# Mutating a minibinder against the regulator YdcR

The target was the putative HTH-type transcriptional regulator YdcR from Variovorax sp. PBL-H6, possibly a single domain of it: MPLGSAFPSPLPRATLAGYKAAAMDAVRECFSRATRASSPEGGYFLWLQLPRSVDALALHRLALACNITLAPGQIFSTDRCFTHCVRINFGDGADPRFASALRTVGELVTQLSTN

The starting design was a 70-residue minibinder: SEKLRKLLENIVDIFREFGADASLKPEKKGKYLVSARNKNGKLLRQYFDAEKVDEDKNYDLIVKFHRLLQ

Folding the sequences together gives this model.
């Protein structure tokens, strides 16, 4: 599941708002309570700030083993800042695997943060 | 273009840490070629152009390239 996809499909505004709300709900329910989410203006993306104990590249390695591609925050800077951030594309929210992929990533975040 | 070059240098370093045979080559003024071989030996190439400063497009291409390497 390409949670880090960069090429969102055009969608009606009401449909996109529904996908965003579902993604926010999944993050709230499945990710560590230290996780904070924001949605940049005009975007198909959530920006997640993970617990400080979670390295986004390490999370990406674990997610890849589950066939989930992330966009780790380190790729969005010249100096690898954003080490505890990921970008999530909710534009593919119609895919039935979307919610289960987010749940899997949330479990991985919990595993990394409890060790 | 200095920002783009540094971004692409960081990205190539990350690809190498994930095991890819990746490189960055400056081409014409303000243009860069990122090349990498994936685990199947296929050569992947992507051009980036600093004069086409669509930041979302550059991130889109980077994420696509990253996924193809996996």
């Amino acid at each position: 599941m390409p949670l880090g996809s960069a090429f969102p499909s055009p969608l009606p505004r009401a449909t996109l708002a529904g996908y965003k709300a579902a993604a926010m709900d999944a993050v709230r329910e499945c990710f560590s309570r230290a996780t904070r989410a924001s949605s940049p203006e005009g975007g198909y993306f959530l920006w997640l700030q993970l617990p400080r104990s979670v390295d986004a590249l390490a999370l990406h390695r674990l997610a890849l083993a589950c066939n989930i591609t992330l966009a780790p925050g380190q790729i969005f800077s010249t100096d690898r800042c954003f080490t505890h951030c990921v970008r999530i594309n909710f534009g593919d929210g119609a895919d039935p695997r979307f919610a289960s992929a987010l749940r899997t990533v949330g479990e991985l975040v919990t595993q990394l943060s409890t060790n | 273009s200095e920002k783009l070059r540094k971004l692409l240098e960081n990205i190539v370093d990350i690809f190498r840490e994930f095991g890819a045979d990746a490189s960055l080559k400056p081409e014409k003024k303000g243009k860069y070629l990122v090349s990498a071989r994936n685990k199947n030996g296929k050569l992947l190439r992507q051009y980036f152009d600093a004069e086409k400063v669509d930041e979302d497009k550059n991130y889109d291409l980077i994420v696509k390239f990253h996924r193809l390497l996996q």

The site combined two helical stretches of the target, one carrying L57, H60, R61 and L64 and the other Q74, I75 and F76, with a loop bearing S77, T78 and R80 and another at the N-terminus. On the binder's first helix, N10 and E17 made polar contacts, while I11, I14 and F18 lay against the helical stretches. On its second helix, Y59 met target F76, D60 and R67 reached the N-terminal loop, and H66 hydrogen-bonded to target H60.

All structures and binding outcomes here were computed, not measured. A script made each variant from the best design so far, called the baseline.

## The edges of the interface

The first variant combined K3R and K6H, and predicted binding was weaker. Near the start of the first helix, binder K6 had rested on target T78, which K3 only grazed. The variant could not be placed reliably, so neither mutation could be singled out.

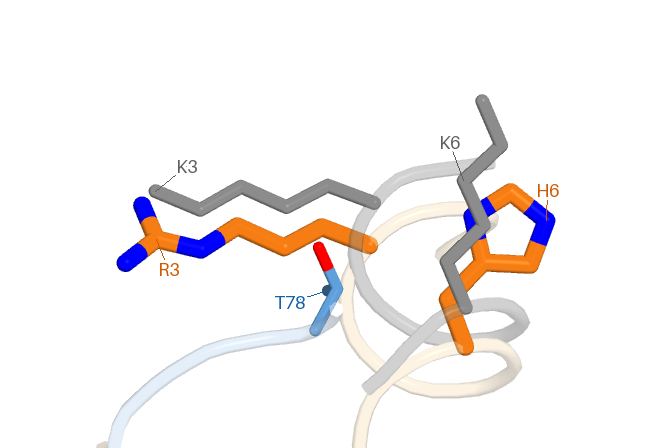
Binder mutations K3R and K6H beside target T78, with old side chains in gray, new ones in orange and the target in blue. These views use one predicted model apiece and draw its polar contacts as dashes; the text counts only contacts that most of the models share.

N58L, in the second helix, was predicted to weaken binding greatly. Binder N58 had made no consistent contact with the target, and the leucine version had no dependable pose. The contacts did not explain the loss.

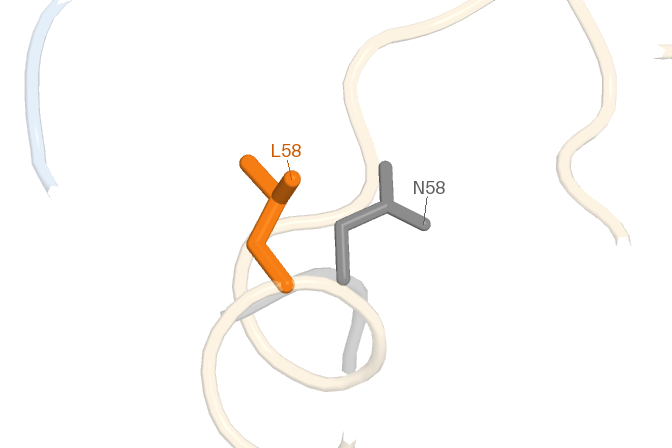
Binder N58L, overlaid on the earlier pose, with no target residue near enough to draw.

With E17L and H66M together, the modelled interface deteriorated sharply. Binder E17 had formed a salt bridge with target R80 and a backbone hydrogen bond to R61, while H66 had both bonded to and leaned on target H60. Nonpolar side chains could not reproduce that charge pairing or side-chain hydrogen bond, which may be why no convincing complex emerged.

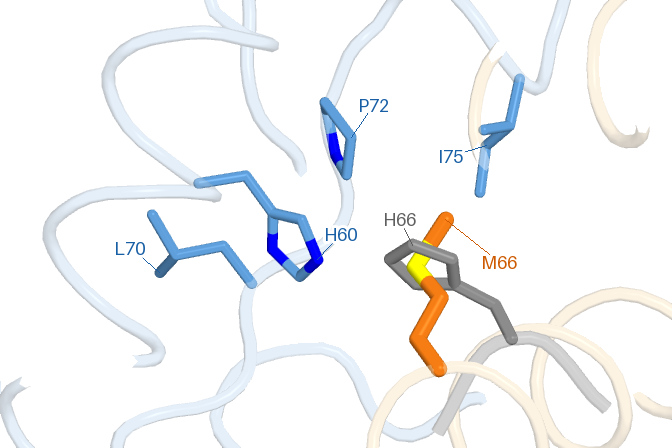
Binder H66M with target H60, L70, P72 and I75.

## Around target F76 and H60

Y59F was expected to reduce affinity. Binder Y59 had lain against target F76, and phenylalanine kept the ring, yet the binder's placement became uncertain. This suggested that the hydroxyl was useful on an aromatic ring here, although the starting contacts showed no partner for it.

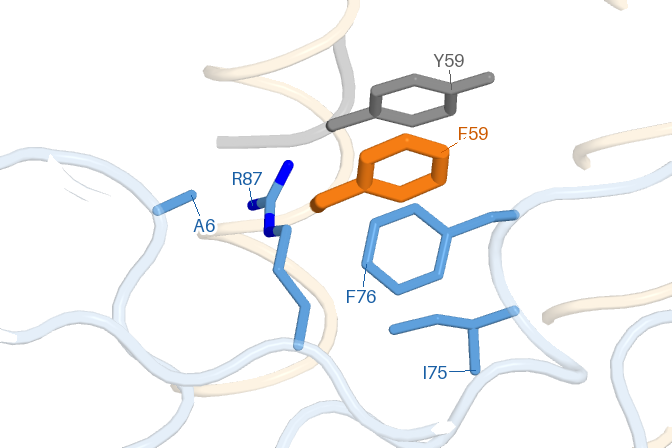
Binder Y59F with target A6, I75, F76 and R87.

Pairing E17K with H66N made predicted binding much weaker. Lysine put a positive charge where the binder's glutamate had paired with target R80, and asparagine offered target H60 less surface than a histidine ring. Either could have hurt, but there was no trustworthy pose to inspect.

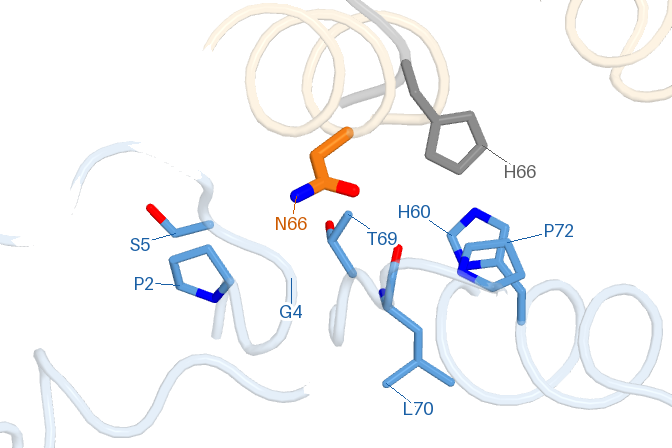
Binder H66N, overlaid on the earlier pose, with target residues including H60, T69, L70 and P72.

The next variant, D13E with Y59L, was predicted to weaken binding. Binder D13 had only brushed target R80, whereas leucine removed the ring that met target F76. The ring seemed the likelier loss, though the mutations were not separated and the new arrangement was unresolved.

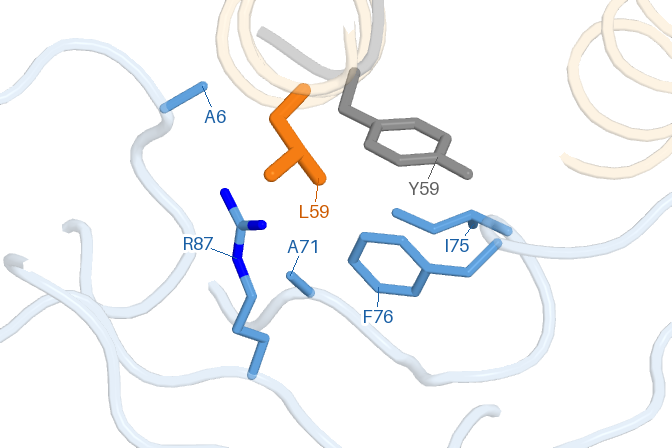
Binder Y59L with target A6, A71, I75, F76 and R87.

Y59M with I62S left predicted binding about the same, and the starting design remained the baseline. Binder M59 lay against target F7 instead of F76. Position 62 traded a glancing contact with target I75 for equally light ones with G4, A6 and R87, and binder L69 picked up target L64. The rearranged contacts apparently made up for the missing tyrosine.

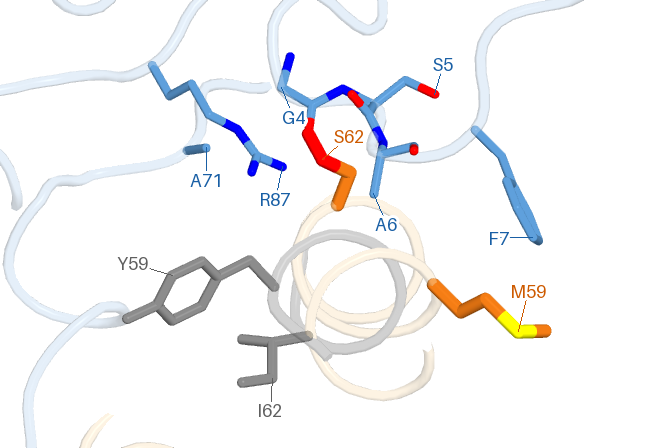
Binder Y59M and I62S near target G4, A6, F7 and R87, with the old binder overlaid on the new pose.

When N58L was combined with I62H, predicted binding was much stronger, and both mutations entered the baseline. Where isoleucine had scarcely reached target I75, binder H62 nestled against target H60, P72 and I75 and hydrogen-bonded to the backbone of L70. Binder L58 only skimmed I75. Elsewhere, binder E55 gained contact with target F76, and Y59 a hydrogen bond to the backbone of target L3.

Since N58L alone had done badly, the gain pointed to histidine, whose flat, polar ring can pack and hydrogen-bond at once. Whether the leucine helped in its company remained open.

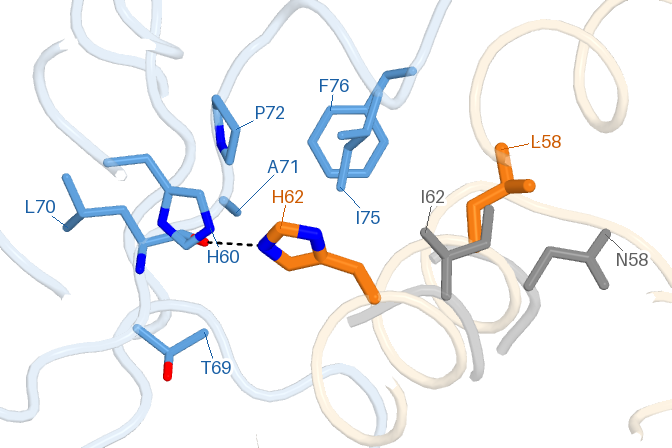
Binder I62H and N58L near target H60, L70, P72, I75 and F76, with the old binder overlaid on the new pose.

## The target's loops and exposed backbone

On this new baseline, N10L with V63P was expected to reduce affinity severely. Binder N10 had hydrogen-bonded to target R80 and the backbones of Q74 and S77, and V63 had rested on target P2. Leucine could not supply those bonds, and proline probably distorted the second helix right beside H62. No reliable pose remained to distinguish the two effects.

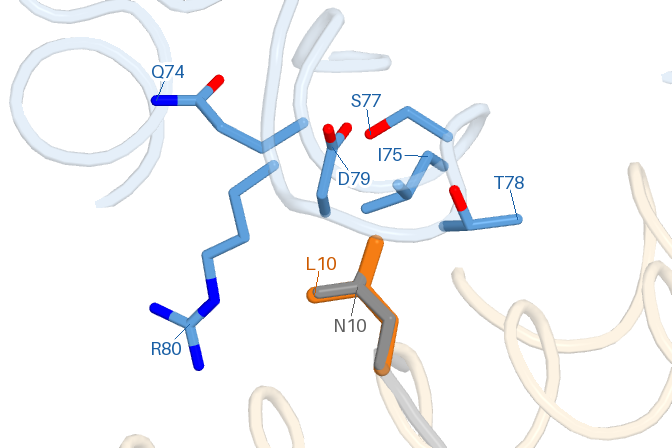
Binder N10L, overlaid on the earlier pose, with target residues including Q74, S77, T78 and R80.

N10S with Y59L made the modelled interface deteriorate markedly, leaving the binder's position in doubt. Serine was polar but perhaps too short to span asparagine's partners. In the baseline, binder Y59 hydrogen-bonded to the backbones of target L3 and G4 and packed among G4, S5, A6, A71 and F76, a role leucine could at best partly fill. Either mutation could have been responsible.

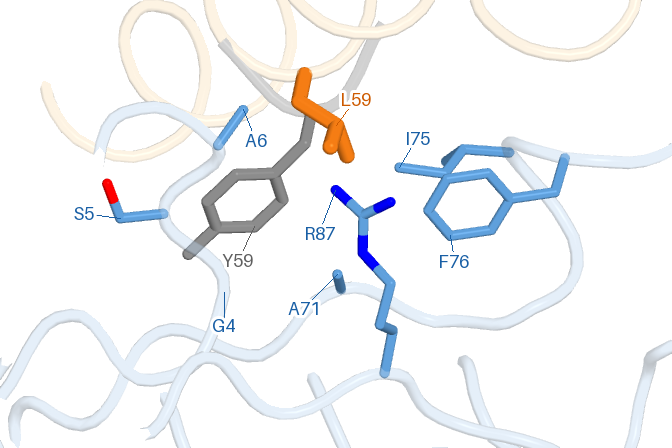
Binder Y59L with target residues including G4, S5, A6, A71 and F76.

D60E made no appreciable difference to predicted binding and was not kept. Binder D60 had touched target A6 and F7, while the longer glutamate found no lasting partner. Those contacts therefore seemed to contribute little.

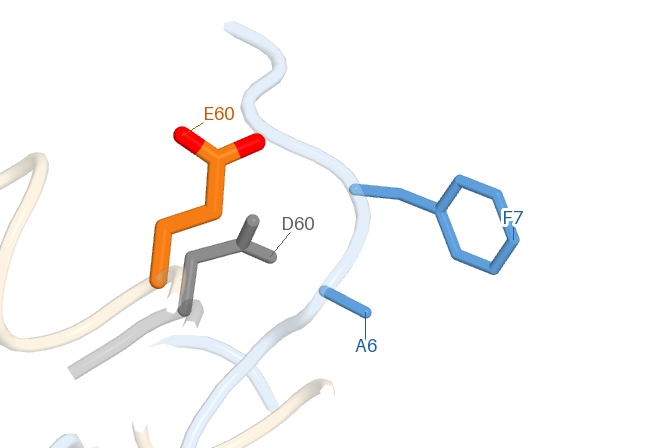
Binder D60E beside target A6 and F7.

Y59D was predicted to weaken binding substantially. The aspartate still touched target A6 and F76 and formed a salt bridge with R87, but the hydrogen bonds to target L3 and G4 were gone. Binder D56 lost its own bridge to R87, while binder I11 and E55 lost their packing against target I75 and F76, respectively. The new charge pair appeared merely to displace an existing one, at the cost of the tyrosine's reach and bulk.

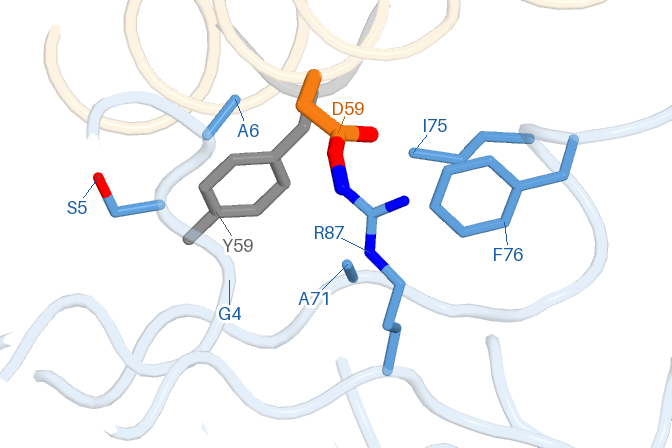
Binder Y59D with target residues including G4, A6, F76 and R87.

With E17Q and H62I, predicted binding was far weaker. Glutamine removed the charge that had paired with target R80. Isoleucine took away the ring lodged among target H60, P72 and I75, along with its bond to the L70 backbone. The result was consistent with an important role for binder H62, but with paired mutations and no credible pose, the loss could not be apportioned.

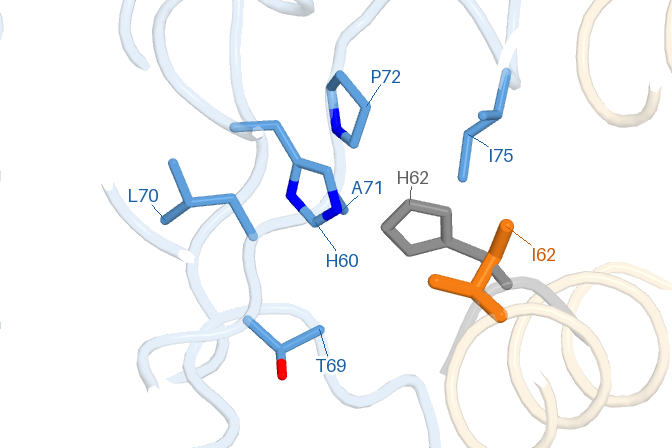
Binder H62I with target residues including H60, L70, P72 and I75.

## Beside the target's arginines

D13N together with D60E was expected to reduce affinity. Binder position 13 lost its faint contact with target R80, and position 60 again let go of A6 and F7. Although binder L7 gained target F76, K6 came away from T78, and N10 lost its bonds to R80 and the S77 backbone. Because D60E alone had been neutral, D13N was the likelier cause. Perhaps a negative charge near R80 helped keep that polar network in place.

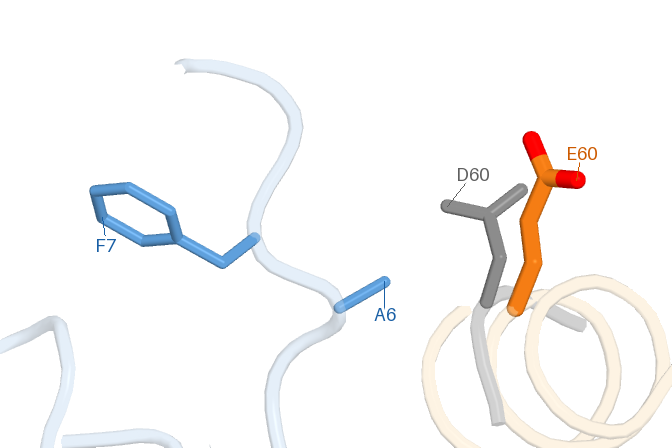
Binder D60E with target A6 and F7.

E55D was predicted to strengthen binding, and this variant became the baseline. Binder E55 had contacted target F76 and formed a salt bridge with R87. The shorter aspartate kept the first contact and gave up the second, while binder L58 now settled against F76. Closer packing around that ring plausibly outweighed the lost bridge, particularly as binder D56 still paired with R87.

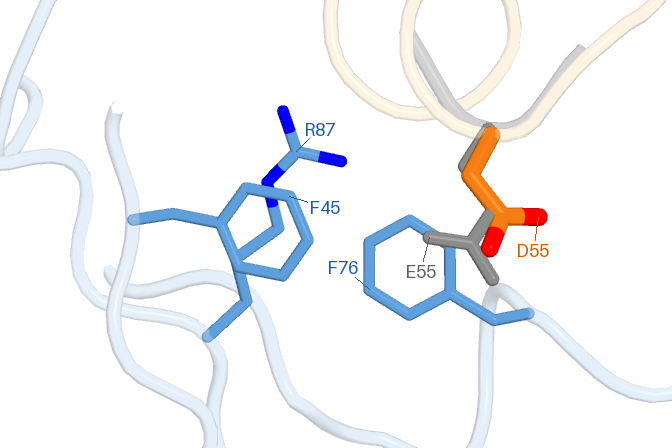
Binder E55D with target F45, F76 and R87.

With F18Y, the modelled interface deteriorated badly. Binder F18 had sat among target L57, H60, R61 and L64, whereas tyrosine retained only R61. Binder I14 lost target I75, and E17 its backbone bond to R61. Target R87 switched from binder D56 to D55, and new contacts from binder L7 to F76 and D56 to A6 did not compensate. The added hydroxyl probably fitted poorly in this snug, largely nonpolar seat and shifted the binder.

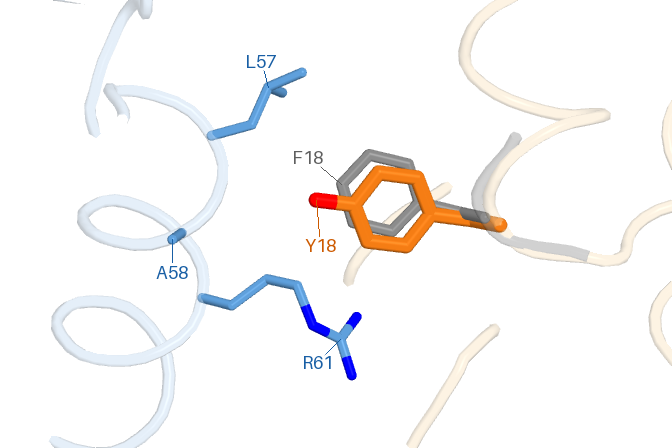
Binder F18Y near target L57, A58 and R61, with the old binder overlaid on the new pose.

## The interface as a whole

The best design carried E55D, N58L and I62H, with a confidently modelled interface and much stronger predicted binding than the start: SEKLRKLLENIVDIFREFGADASLKPEKKGKYLVSARNKNGKLLRQYFDAEKVDDDKLYDLHVKFHRLLQ

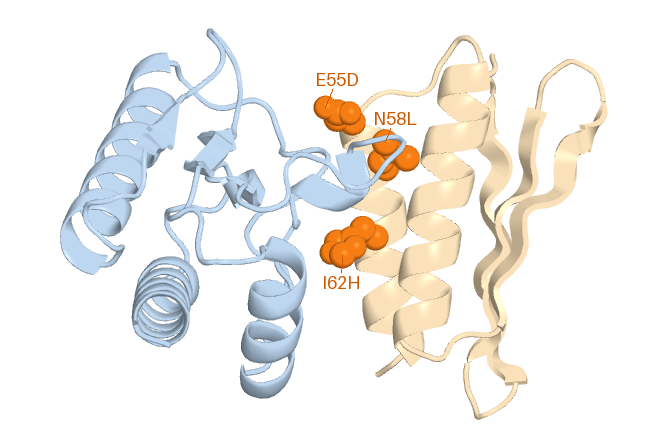
The final complex, with the target in pale blue, the binder in pale orange and side chains that differ from the start as orange spheres.

On the binder's first helix, the predictions favored phenylalanine at 18 against target L57, H60, R61 and L64, backed by the nonpolar I11 and I14, which were never varied. They also favored keeping asparagine at 10 for the target's exposed backbone, and acidic residues at 17 and probably 13 near R80, though that evidence came from paired mutations.

On the second helix, they favored rings that both packed and hydrogen-bonded: histidine at 62 for the target L70 backbone, tyrosine at 59 for the N-terminal loop and, less certainly, histidine at 66 for target H60. A short aspartate at 55 and leucine at 58 suited target F76, with binder D56 pairing with R87, while position 60 tolerated either acid. The changes to avoid, by these predictions, were a hydroxyl on the ring at 18, phenylalanine or aspartate at 59, leucine at 58 without histidine at 62, and probably proline within the helix.